# Reading a minibinder's interface with a La-type RNA-binding domain

The binder covers a surface of short helices and loops, where exposed aromatic and aliphatic side chains lie among charged and polar ones. That surface belongs to an HTH La-type RNA-binding domain-containing protein from Aphanomyces astaci, and the sequence may be just one domain of it. All structures and outcomes here are a model's predictions, untested by experiment.

Target: MCVLCVCSEFYFSDANLQRDLFLRNRMDAQGFVYLNVVLNFNRVKAITQFQKMAVDLPSLIRALEQAPRLTVQCKRLASGAIDPEFARLAKIRPATDWAAWVPSNPLPSNHPFELHANMAQLRRSCSASGFAQTA

Starting binder, 64 residues: MKELLKLSKEEFKEFLKKNRKYLKYFLKKYKKYLSIDSYEYLKENSDEEREFIADQMVEDLKKQ

Each step makes substitutions in the binder and is judged against the baseline, the best design so far.

## Helix 4 and its surroundings

Problem 1. Binder Y41, in helix 4, lies against target F22, N40 and F41, while L23 and E49 make no lasting contact. What does L23→A + Y41→L + E49→G do?

Solution. By the model, binding is about as likely as before, and the baseline stays. Leucine reaches the same target residues, suggesting that a ring is not essential here. Binder E44 and E48 lose their links to target N42 and R26.

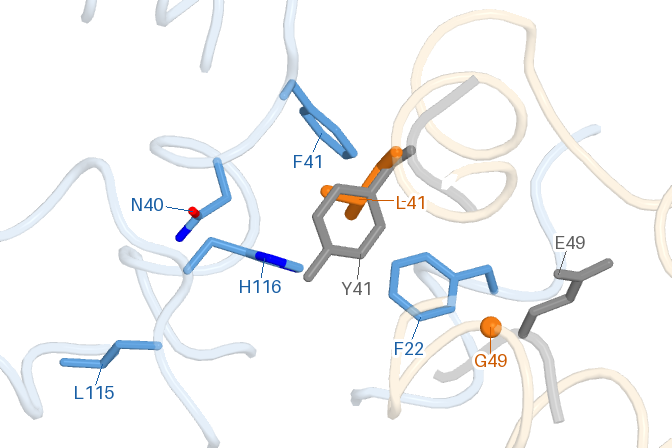
Y41→L and E49→G near target F22, N40 and F41, with old side chains gray, new ones orange and target residues blue. Only one of the repeated predictions is pictured each time, with dashes for its possible hydrogen bonds; the description keeps to bonds found in a majority of the models.

Problem 2. Besides Y41's packing, binder E44 hydrogen-bonds to target N42, and E48 forms a salt bridge with target R26. How does Y41→I + E44→D + E48→D fare?

Solution. The variant is much less likely to bind, by the model, which cannot place it with confidence. Step 1 loses both polar links harmlessly, so suspicion falls on isoleucine, whose branch near the backbone may fit poorly.

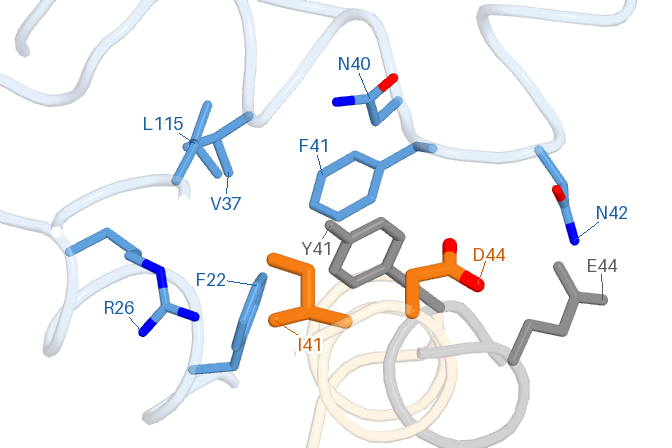
Y41→I and E44→D near target F22, F41 and N42.

Problem 3. Y41 sits on the same patch. In helix 5, binder S46 has no steady partner and D55 grazes target N25. What follows from Y41→F + S46→P + D55→E?

Solution. The model finds binding more likely, and this becomes the baseline. Binder F41 keeps tyrosine's contacts, and P46 makes none. The longer E55 takes over the bridge to target R26, while E48 rests on target L115. Shedding a hydroxyl may suit the nonpolar patch, but no substitution is isolated.

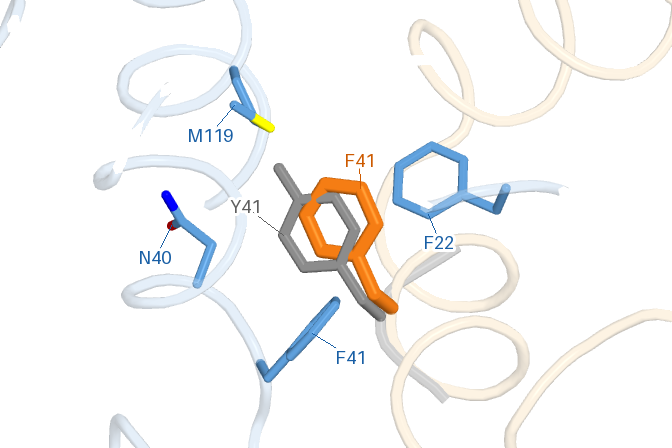
Y41→F beside target F22, N40 and F41.

Problem 4. Binder S38 hydrogen-bonds to target D20 and touches F22, binder F41 covers the aromatic patch, and E59 hydrogen-bonds to target N105. What about S38→T + F41→L + E59→K?

Solution. Predicted binding becomes much less likely. Yet T38 keeps serine's partners, L41 keeps phenylalanine's, and K59 bonds to target N25. The contacts do not explain the drop.

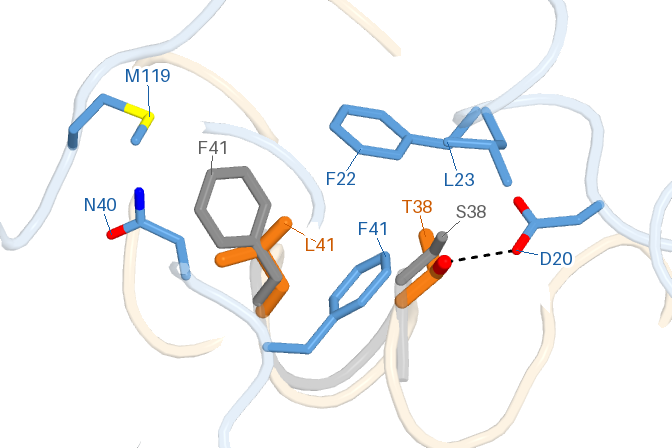
F41→L and S38→T near target D20, F22 and F41.

Problem 5. Binder K17, in helix 2, has no target partner, S38 bonds to target D20, and E55 pairs with target R26. Where does K17→V + S38→M + E55→D lead?

Solution. It leads to a design far less likely to bind, by the model, with no reliable placement. Methionine lacks serine's hydroxyl and may be too large for the space beside target D20.

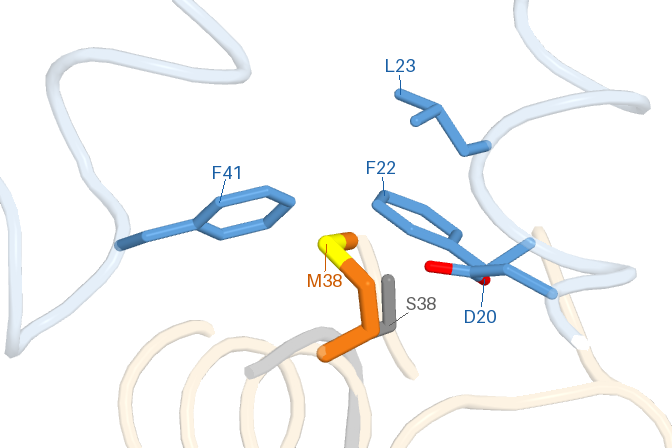
S38→M near target D20, F22 and L23.

## Helix 5 and the polar rim

Problem 6. In helix 5, binder F52 rests on target L21 and F22, E55 bridges to target R26, and K62 brushes target N105. What is the effect of F52→M + E55→A + K62→Y?

Solution. By the model, this design is less likely to bind. The binder shifts: M52 keeps target F22 but loses L21, A55 only grazes target N25, and Y62 finds no partner. Methionine may cover less nonpolar surface than the ring does.

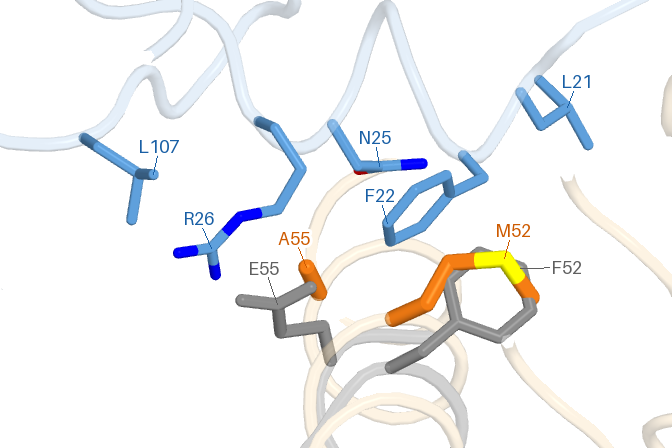
F52→M and E55→A near target L21, F22 and R26.

Problem 7. Binder D37, in helix 4, hydrogen-bonds to target Y11, packs against Y11 and F41, and pairs with R43. Binder E40 skims target N42, and E59 bonds to target N105. How does D37→L + E40→R + E59→K compare?

Solution. The modelled chance of binding falls sharply, and the pose is uncertain. Leucine cannot replace aspartate's polar bonds, and the added positive charge may be unwelcome near target R43.

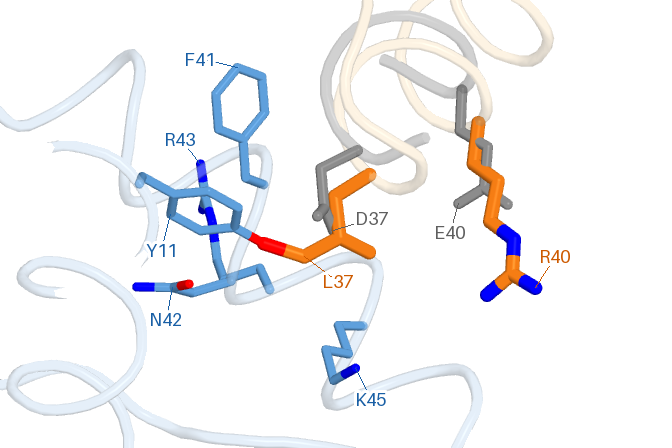
D37→L and E40→R near target Y11, N42 and R43.

Problem 8. Binder E40 lightly touches target N42, E48 lies on target L115, and E55 pairs with target R26. What comes of E40→D + E48→D + E55→L?

Solution. The model sees binding as roughly equally likely, so the baseline holds. D40 still skims target N42, D48 loses contact, and L55 leans on target N25. The bridge to R26 appears dispensable, at least with this packing in its place.

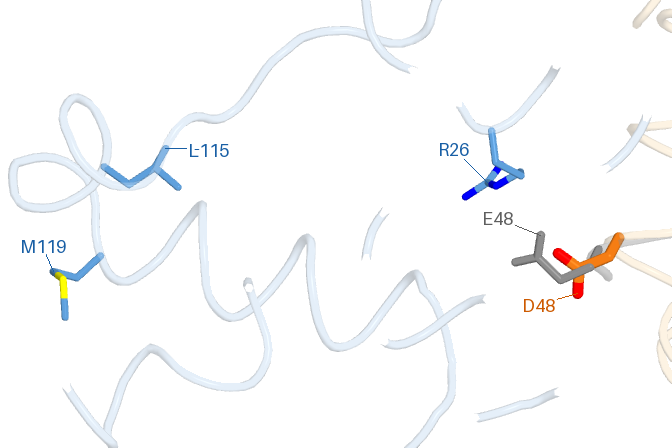
E48→D near target R26 and L115.

Problem 9. Binder L42, in helix 4, and F52 both press on target F22, with F52 also on L21. Binder D47 has no steady contact. What does L42→E + D47→E + F52→Y do?

Solution. Binding is far less likely, by the model, and no dependable complex emerges. A charge and a hydroxyl would both be costly to bury in this nonpolar cluster.

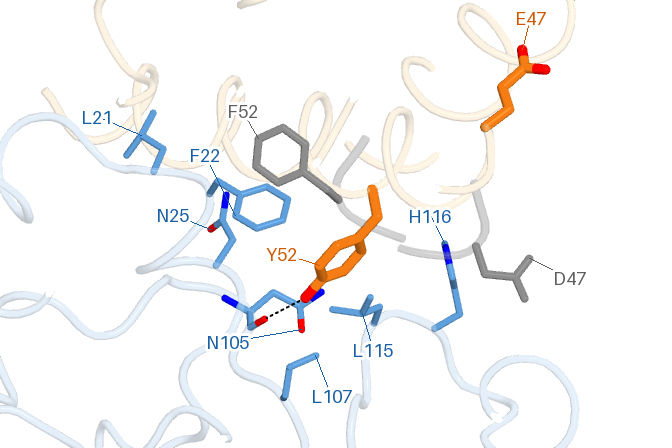
F52→Y and D47→E near target L21, F22 and L115.

## The loop before helix 4 and the supporting helices

Problem 10. Binder L34, in the loop, packs against target F22. N45, in the next loop, has no partner, and E55 pairs with target R26. How does L34→I + N45→W + E55→Q fare?

Solution. The model rates it much less likely to bind and leaves its position unsettled. Since step 8 tolerates losing the bridge, isoleucine's shape or tryptophan's bulk is the likelier cause.

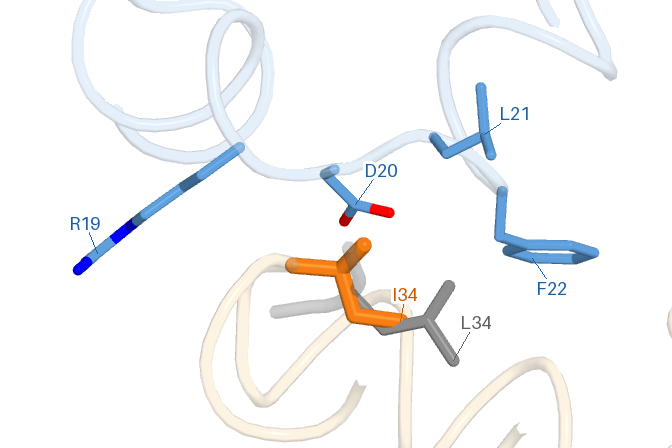
L34→I beside target R19, L21 and F22.

Problem 11. Binder D37 engages target Y11, F41 and R43, S38 bonds to target D20, and L42 touches target F22. What follows from D37→A + S38→V + L42→I?

Solution. The predicted likelihood of binding drops steeply. The binder sits differently, with V38 on target V3, V6 and I47, I42 on target C7, F10 and Y11, and A37 out of contact. The lost polar groups probably help fix the original orientation.

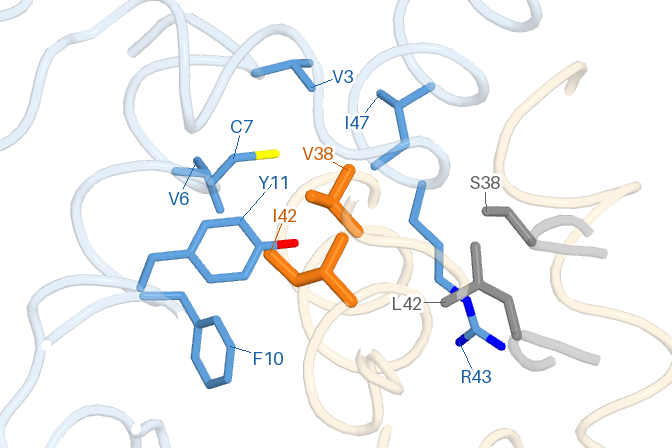
S38→V and L42→I with target V3, V6, C7, F10 and Y11.

Problem 12. Binder L34, F41 and F52 all meet target F22. What is the result of L34→K + F41→Y + F52→Y?

Solution. This variant is far less likely to bind, by the model, and lacks a trustworthy pose. The starting design accommodates Y41, which points to the charge at 34 or the hydroxyl at 52 disturbing the cluster.

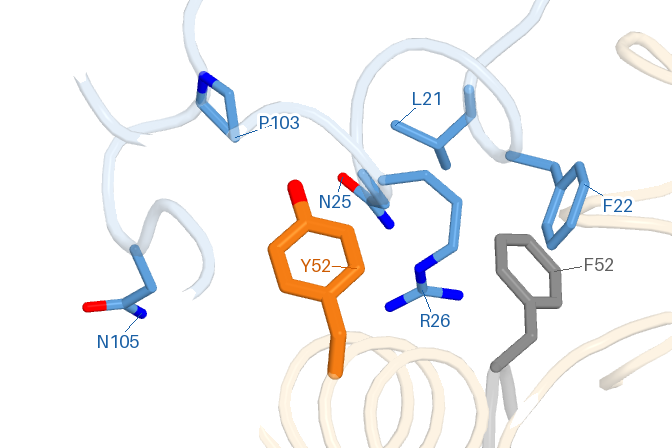
F52→Y near target L21, F22 and N25.

Problem 13. Binder F12, L23 and D60, in helices 2, 3 and 5, have no steady target contacts. What does F12→L + L23→A + D60→E do?

Solution. By the model, binding is more likely, and these substitutions join the baseline. None gains a target contact, so the interface offers no explanation. An effect on the binder's own fold is possible.

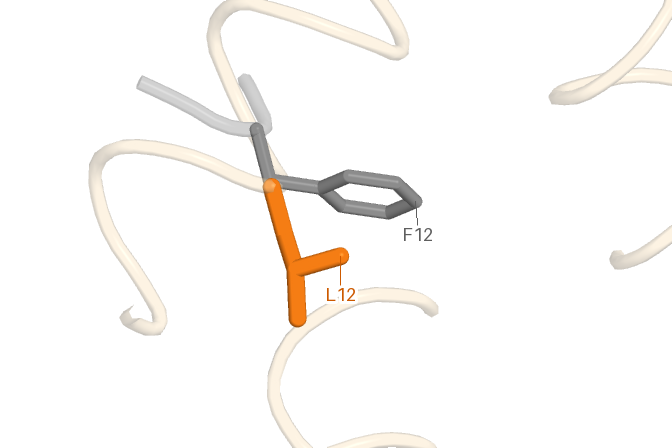
F12→L, with no target residue close enough to draw.

Problem 14. Binder S35, in the loop, hydrogen-bonds to target D20, L42 touches target F22, and E55 pairs with target R26. How does S35→N + L42→F + E55→A compare?

Solution. Binding becomes much less likely in the model, with no clear placement. Larger side chains at 35 and 42 may crowd target D20 and F22.

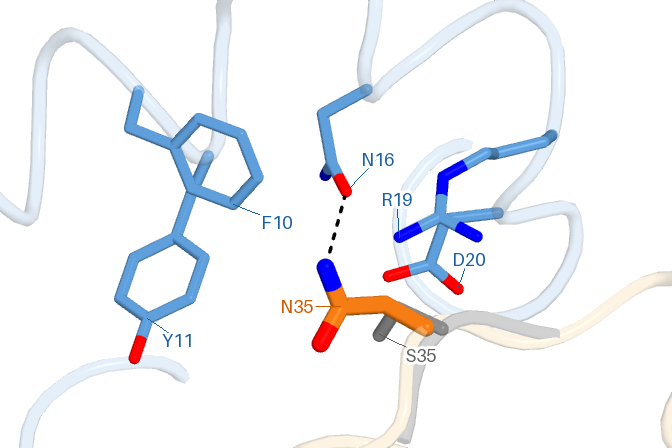
S35→N near target N16, R19 and D20.

Problem 15. Binder Y33, in the loop, packs on target L21 and shares a backbone hydrogen bond with it. E49 and L61, in helix 5, have no partners. What about Y33→N + E49→M + L61→K?

Solution. The design is more likely to bind, by the model, and becomes the baseline. N33 keeps tyrosine's contacts, M49 and K61 make none, and binder L34 gains a backbone hydrogen bond to target R19. The loop may sit better, though no single substitution can take the credit.

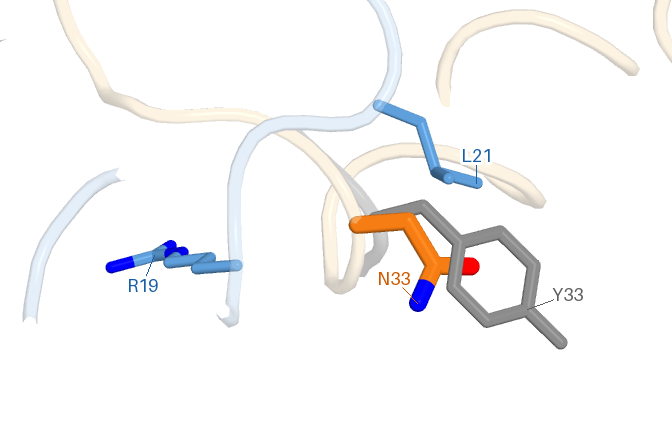
Y33→N beside target R19 and L21.

Problem 16. Binder L34 bonds through its backbone to target R19 and packs on F22. Binder E44 bonds to target N42, and E55 pairs with target R26. Where does L34→K + E44→K + E55→K lead?

Solution. The model makes binding far less likely and gives no convincing pose. Lysines probably suit neither the nonpolar cluster nor a surface bearing target R19, R26 and R43.

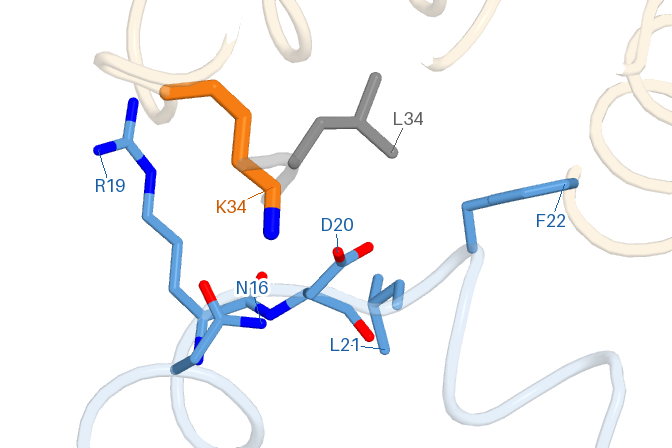
L34→K near target R19, D20 and F22.

## The whole interface

The best design comes from step 15 and carries the substitutions of steps 3, 13 and 15. By the model, it is much more likely to bind than the start, and its interface is confidently predicted.

Final binder: MKELLKLSKEELKEFLKKNRKYAKYFLKKYKKNLSIDSYEFLKENPDEMREFIAEQMVEEKKKQ

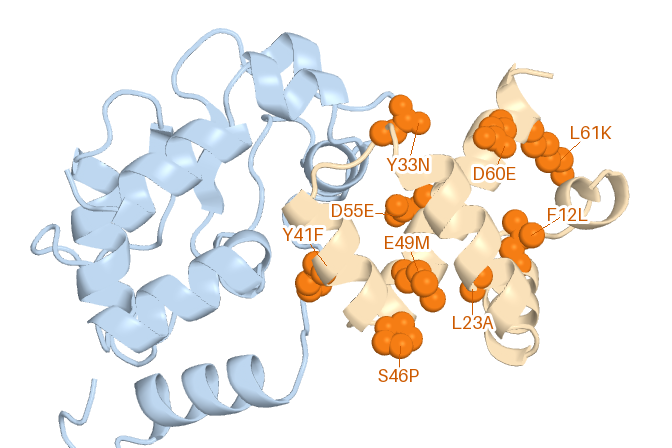
The final complex, with the target pale blue, the binder pale orange and side chains that differ from the start as orange spheres.

The predictions favor a nonpolar cluster around target F22, built from leucines at binder 34 and 42 and phenylalanines at 41 and 52. Beside it, they favor small polar side chains: serines at binder 35 and 38 for target D20, and aspartate at 37 for target Y11 and R43. The loop's backbone pairs with target R19 and L21, which needs no ring at binder 33. The rim is more forgiving, with glutamate or leucine tolerated at binder 55.

The predictions disfavor charge or changed shape in the cluster, bulkier or nonpolar replacements for the serines and aspartate, and added positive charge near the target's arginines. Because substitutions always come in groups, each preference remains an inference.